# Substitutions in an antibody Fv against a bacterial carrier domain-containing protein

The target is a bacterial carrier domain-containing protein: MTRDQVIERLTDVLIDTFDDDDLVYRDDLTARDVAGWDSLSNIRFMVAVEQAFGTRLTIAQWQSMARVGDLVDLLTPAA

The starting Fv, with heavy (HC) and light (LC) chains each numbered sequentially: VH: QITLKESGPTLVKPTQTLTLTCTFSGFSLDDTYLAISWIRQPPGKALEWLALISPIFGPENNPSLKSRLTVTKDTSKNQVVLTMTNMDPVDTATYYCARLGEEFTFGYWGQGTLVTVSS VL: DIQMTQSPSSLSTSVGDRVTITCRASQGVRKFVAWYQQKPGKAPKLLIYEIKRRQSGVASRFSGSGSGTDFTFTISSLQPEDVATYFCQQLKSVPLTFGQGTKLEIK

All structures and binding effects described here are computed predictions rather than measurements.

## HC p.Thr32Tyr + HC p.Glu60Asn + LC p.Phe32Trp + LC p.Val94Asn

This mutant is predicted to be neutral for binding, so the starting design remains the running best. HC Thr32 rests against target Trp62, while tyrosine also reaches target Met46 and Val47 and hydrogen-bonds to Glu50. However, HC Tyr33 loses target Val47, and the two asparagines give up hydrogen bonds to target Ser39 and Asp38. LC Trp32 keeps the contact with target Arg44. Gains and losses may cancel.

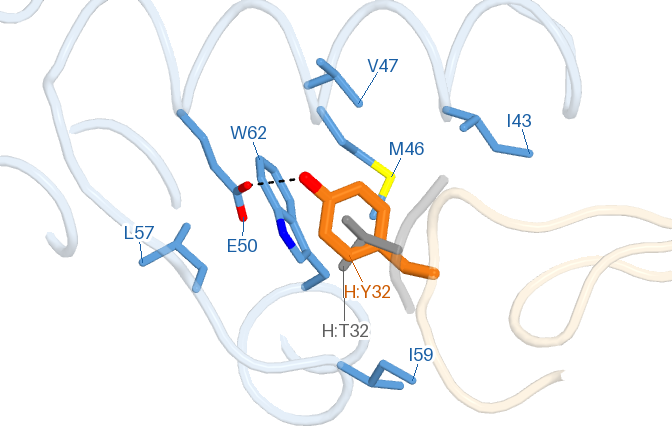
HC p.Thr32Tyr, with the old side chain gray, the new one orange, and target residues including Met46, Glu50 and Trp62 blue. Throughout, dashed lines are the polar contacts of just the one model drawn; the discussion ignores those that don't recur across predictions.

## HC p.Leu34Trp + HC p.Ala35Leu + LC p.Lys92Leu

The predicted effect is stronger binding, and all three substitutions carry forward. HC Ala35 only grazes target Ile43, whereas leucine packs against Ser39, Leu40 and Ile43, plausibly filling a largely hydrophobic gap. HC Trp34 makes little contact, and LC Leu92 loses a backbone hydrogen bond to target Arg44. Nearby, HC Tyr33 gains target Met46 and a hydrogen bond to Glu50. No substitution can take the credit alone.

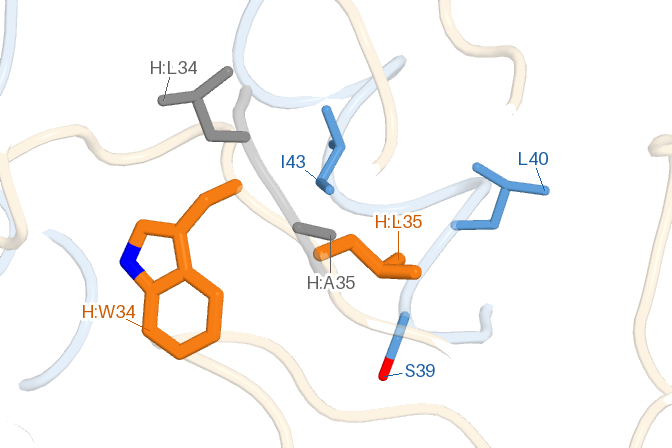
HC p.Ala35Leu + HC p.Leu34Trp beside target Ser39, Leu40 and Ile43.

## HC p.Tyr33Val + LC p.Arg30Lys + LC p.Leu91Arg

Predicted binding decreases, and the running best stands. HC Val33 keeps target Val47 but lacks tyrosine's reach to Met46 and its hydroxyl for Glu50. LC Lys30 stays against target Asp19, trading backbone partners Asp16 and Thr17 for Phe18. LC Arg91 replaces a backbone hydrogen bond to target Arg44 with a nearby positive charge, which probably repels it.

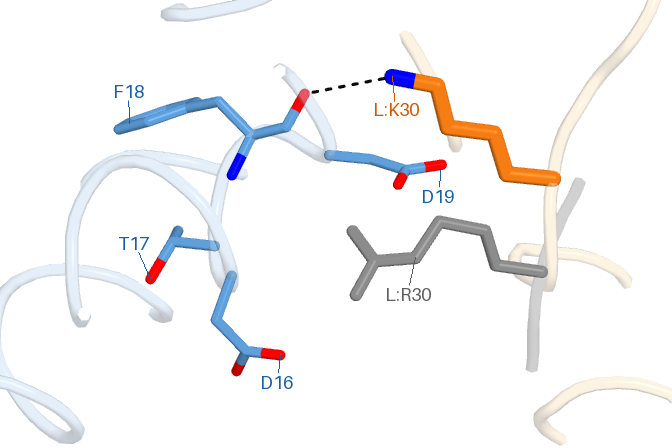
LC p.Arg30Lys beside target Asp16, Thr17, Phe18 and Asp19.

## HC p.Ile56Leu + HC p.Gly58Ser + HC p.Leu100Phe + LC p.Phe32Leu

This mutant is modelled as a worse binder and is set aside. HC Leu56 keeps target Met46 but exchanges Trp62 for Gln63, while HC Pro55 loses its hold on target Ile59 and Gln63. HC Phe100, despite its size, keeps only target Leu40 where leucine also reaches Ile43. Contacts at HC Ser58 and LC Leu32 hardly change. Shape seems to matter as well as hydrophobicity.

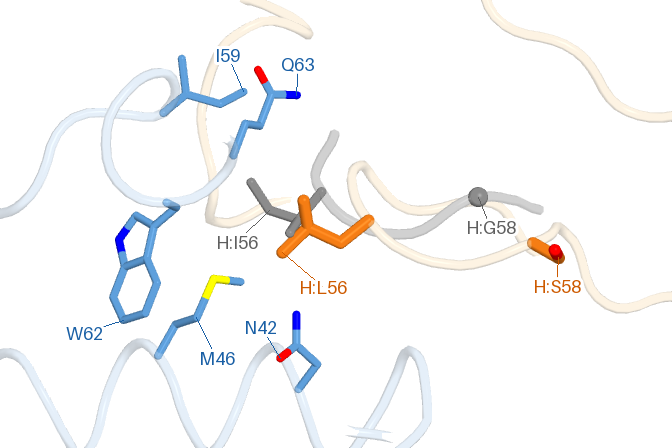
HC p.Ile56Leu + HC p.Gly58Ser near target Met46, Ile59, Trp62 and Gln63.

## HC p.Thr32Leu + HC p.Leu35Gln + LC p.Phe32Val

The computed verdict is strongly destabilizing for binding, and nothing carries forward. The mutant cannot be placed reliably on the target, so its contacts are unknown. Possible costs are a polar amide where HC Leu35 meets target Leu40 and Ile43, and the removal of the LC Phe32 ring from target Arg44.

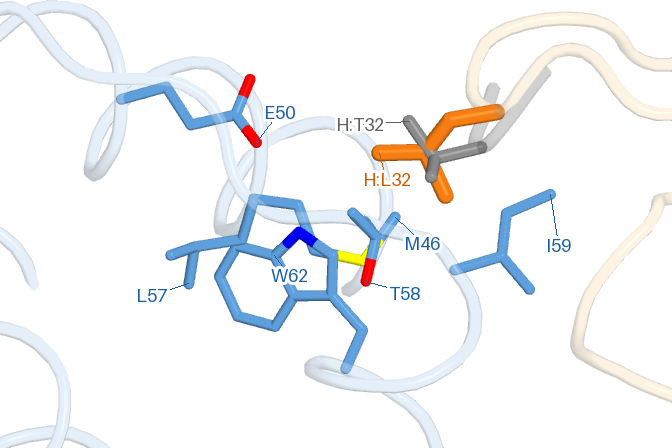
HC p.Thr32Leu with target Met46, Ile59 and Trp62.

## HC p.Tyr33Arg + HC p.Ile56Phe + HC p.Phe104Leu

Binding is expected to get stronger, making this the running best. HC Arg33 turns tyrosine's hydrogen bond with target Glu50 into a salt bridge. It also approaches the positive target Arg56, but a new salt bridge from HC Asp31 to that residue may compensate. HC Phe56 adds target Ile59 and Gln63 to isoleucine's Met46 and Trp62. The smaller HC Leu104 keeps target Ile43 and Arg44 but loses Val47.

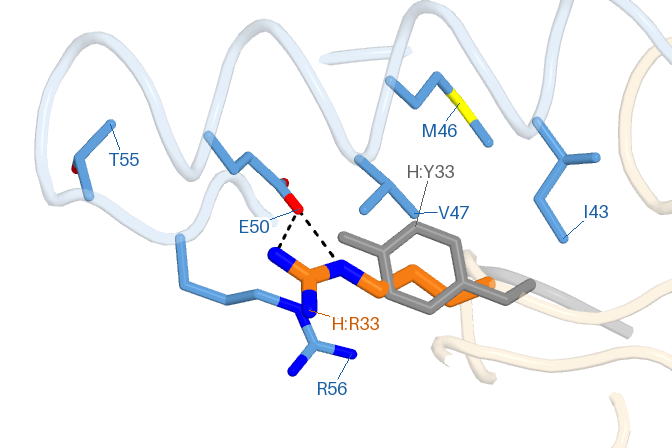
HC p.Tyr33Arg among target Val47, Glu50 and Arg56.

## HC p.Phe57Ser + LC p.Phe32Tyr + LC p.Leu92Asn

The computed change in binding is a decrease, so the running best stays. HC Phe57 lies across target Trp37, Asp38, Ser39 and Asn42. Serine offers just a hydrogen bond to Ser39, probably a poor exchange for that broad surface. Both LC substitutions preserve their contacts with target Arg44.

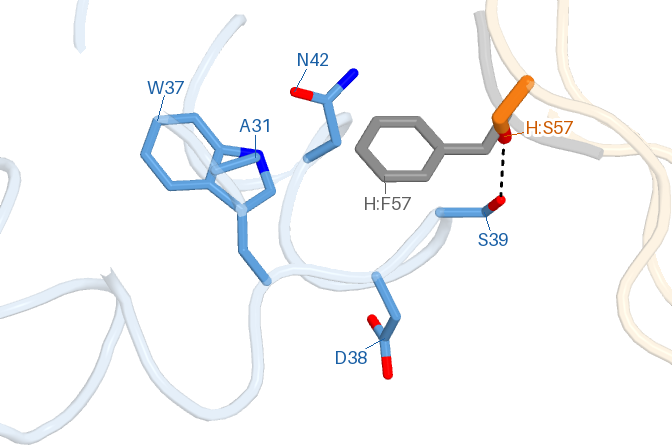
HC p.Phe57Ser beside target Trp37, Asp38, Ser39 and Asn42.

## HC p.Thr32Ile + HC p.Leu35Ile + HC p.Gly58Lys + LC p.Phe32Tyr

The prediction is a better binder, and all four substitutions join the running best. HC Ile32 meets target Ile59 and Trp62 as threonine does, but its nonpolar surface may suit them better. HC Ile35 keeps target Ser39 and Leu40 while losing Ile43, HC Lys58 remains peripheral, and LC Tyr32 stays on target Arg44.

Elsewhere, HC Arg33 gains a hydrogen bond to the target Leu57 backbone and cedes target Val47 to HC Glu102. The HC Asp31 salt bridge disappears. These mixed changes offer no single explanation.

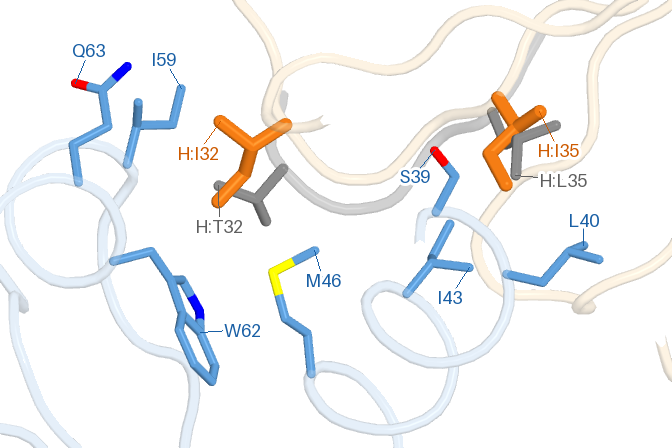
HC p.Thr32Ile + HC p.Leu35Ile with target Ser39, Leu40, Ile59 and Trp62.

## HC p.Ile35Tyr + HC p.Phe57Met + LC p.Val94Tyr

This combination is predicted to destabilize binding greatly and is dropped. HC Met57 loses phenylalanine's contact with target Trp37. HC Tyr35 swaps target Leu40 for Ile43, while LC Tyr94 packs against target Asp38 and Leu40, where valine makes little contact. Both tyrosines hydrogen-bond to target Ser39. The contacts do not readily explain so large a loss, though two added rings might crowd this patch.

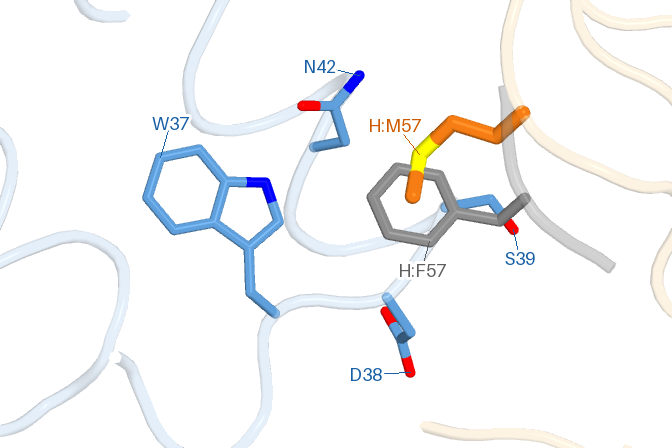
HC p.Phe57Met near target Trp37, Asp38, Ser39 and Asn42.

## HC p.Asp31Leu + HC p.Phe56Ile + LC p.Leu92Val

The expected effect is much weaker binding, leaving the running best in place. LC Val92 loses leucine's backbone hydrogen bond to target Arg44, and HC Glu102 leaves target Val47. Yet HC Leu31 still only brushes target Ile59, and HC Ile56 retains target Gln63. These modest changes leave the size of the drop unexplained.

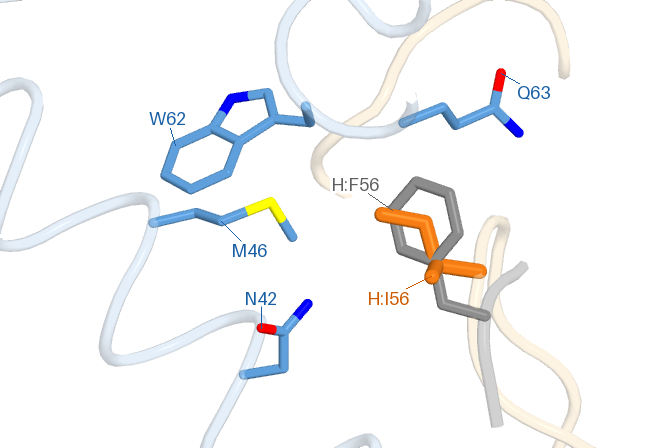
HC p.Phe56Ile with target Asn42, Met46, Trp62 and Gln63.

## HC p.Trp34Phe + LC p.Leu91Thr + LC p.Leu96Val

Modelled binding decreases sharply, and the mutant is discarded. LC Thr91 loses the backbone hydrogen bond to target Arg44. HC Phe34 gives up a faint contact with target Ile43, and LC Val96, like leucine, merely skims target Leu40. HC Leu100 and HC Glu102 also lose packing, suggesting that the replaced residues help position their neighbours.

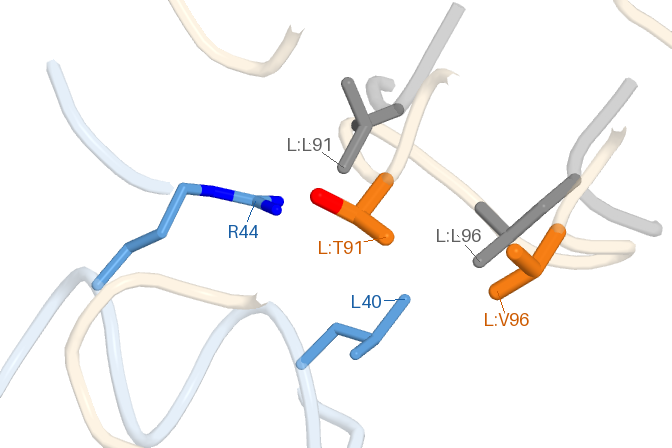
LC p.Leu91Thr + LC p.Leu96Val beside target Leu40 and Arg44.

## HC p.Phe56Pro + LC p.Tyr32Arg + LC p.Leu92Asn

This is predicted to be a far worse binder, so the running best holds. HC Pro56 loses the ring's contact with target Gln63 and may constrain its loop. LC Arg32 still lies against target Arg44 but replaces a neutral ring with a like charge, and LC Asn92 loses the backbone hydrogen bond to that same arginine.

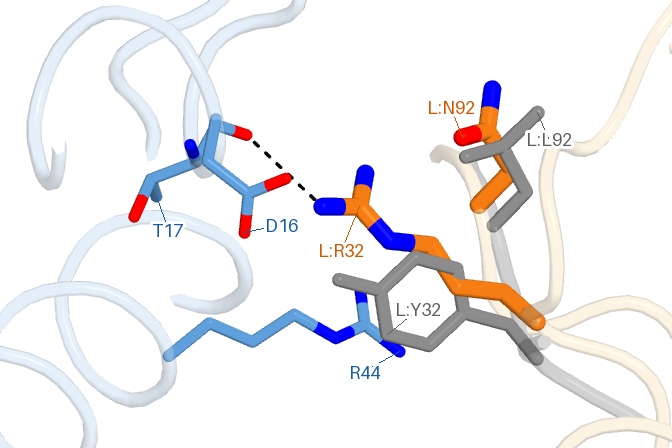
LC p.Tyr32Arg + LC p.Leu92Asn near target Asp16, Thr17 and Arg44.

## HC p.Leu52Gly + LC p.Tyr32Met + LC p.Leu96Thr

The modelled verdict is severely destabilizing for binding, and none of these is kept. HC Gly52 loses a glancing contact with target Ser39, whose hydrogen bonding shifts from HC Ser54 to HC Glu60. LC Met32 still meets target Arg44, and LC Thr96 still grazes target Leu40. Farther away, HC Arg33 loses its bond to target Leu57. The cost may be indirect, through poorer support of the loops.

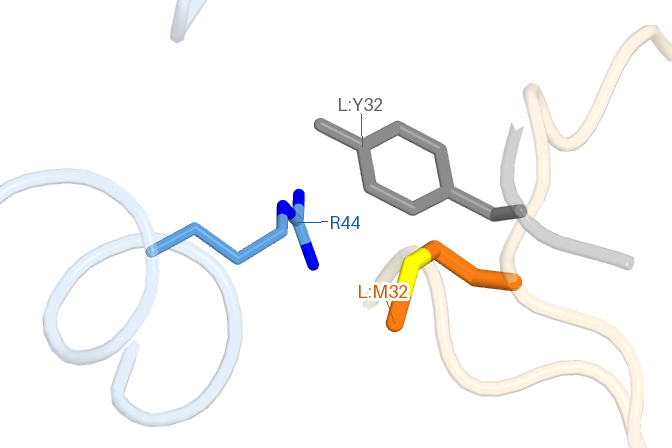
LC p.Tyr32Met beside target Arg44.

## HC p.Arg33Gln + HC p.Phe57Tyr + LC p.Leu96Ala

Binding is predicted to get much weaker, and the running best is unchanged. Neutral HC Gln33 touches target Met46 but forfeits arginine's salt bridge to Glu50 and hydrogen bond to Leu57, a plausible cost. HC Tyr57 keeps the ring's contacts and adds a hydrogen bond to target Trp37, while LC Ala96 no longer reaches target Leu40.

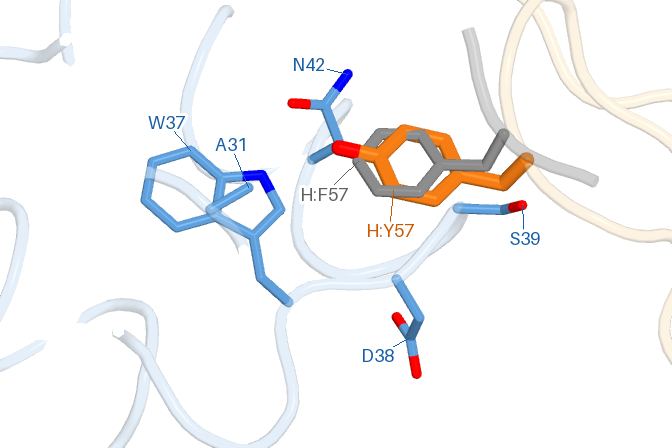
HC p.Phe57Tyr with target Trp37, Asp38, Ser39 and Asn42.

## HC p.Ile32Val + HC p.Ile35Arg + HC p.Gly101Ile

Computed binding shows a large decrease, so this mutant is left behind. The shorter HC Val32 keeps target Ile59 but loses Trp62. HC Arg35 leaves target Ser39 and Leu40 for Ile43, probably putting a charge in nonpolar surroundings. HC Ile101 makes no lasting contact where glycine grazes target Ile43, and both its neighbours lose packing, hinting at a shifted loop.

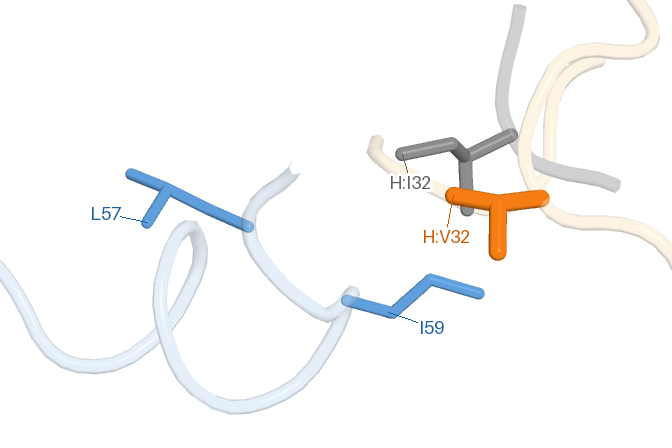
HC p.Ile32Val near target Leu57 and Ile59, with the old binder overlaid on the new pose.

## The resulting design

The overall best carries HC p.Thr32Ile + p.Tyr33Arg + p.Leu34Trp + p.Ala35Ile + p.Ile56Phe + p.Gly58Lys + p.Phe104Leu, together with LC p.Phe32Tyr + p.Lys92Leu. It is predicted to bind far better than the start, with a confidently modelled interface.

Its sequence: VH: QITLKESGPTLVKPTQTLTLTCTFSGFSLDDIRWIISWIRQPPGKALEWLALISPFFKPENNPSLKSRLTVTKDTSKNQVVLTMTNMDPVDTATYYCARLGEELTFGYWGQGTLVTVSS VL: DIQMTQSPSSLSTSVGDRVTITCRASQGVRKYVAWYQQKPGKAPKLLIYEIKRRQSGVASRFSGSGSGTDFTFTISSLQPEDVATYFCQQLLSVPLTFGQGTKLEIK

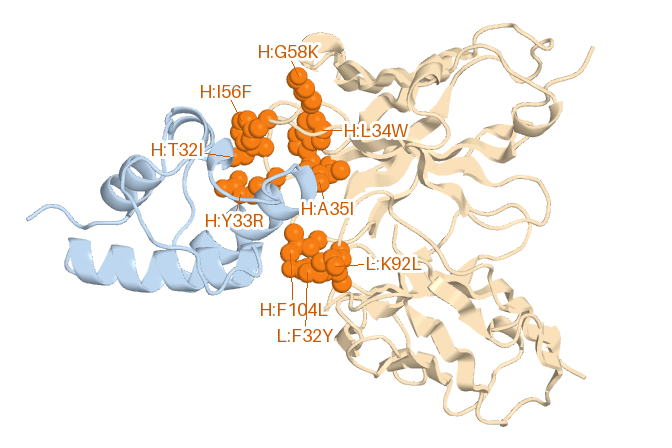
The final complex, with the target pale blue, the binder pale orange, and side chains that differ from the start as orange spheres.

## What this target wants from a binder

Because the substitutions come in groups, preferences at single positions are inferences. The predictions favor aliphatic side chains along the target's hydrophobic helical surface: leucine or isoleucine at HC 35 against Leu40, leucines at HC 100 and HC 104 against Ile43, and isoleucine at HC 32 against Ile59 and Trp62. They favor phenylalanine at HC 56, by target Gln63, and at HC 57, across target Trp37, Asp38, Ser39 and Asn42.

Among polar contacts, they favor HC Arg33 paired with target Glu50, in a design that also bridges HC Glu102 to target Arg56 and LC Arg30 to target Asp16. Target Arg44 appears best met by an aromatic ring at LC 32 and backbone hydrogen bonds from LC Leu91 and LC Leu92.

The predictions argue against positive charge at LC 32 or LC 91, polar or bulky residues at HC 35, and smaller side chains at HC Trp34, HC Leu52 or LC Leu96, even though those three scarcely contact the target.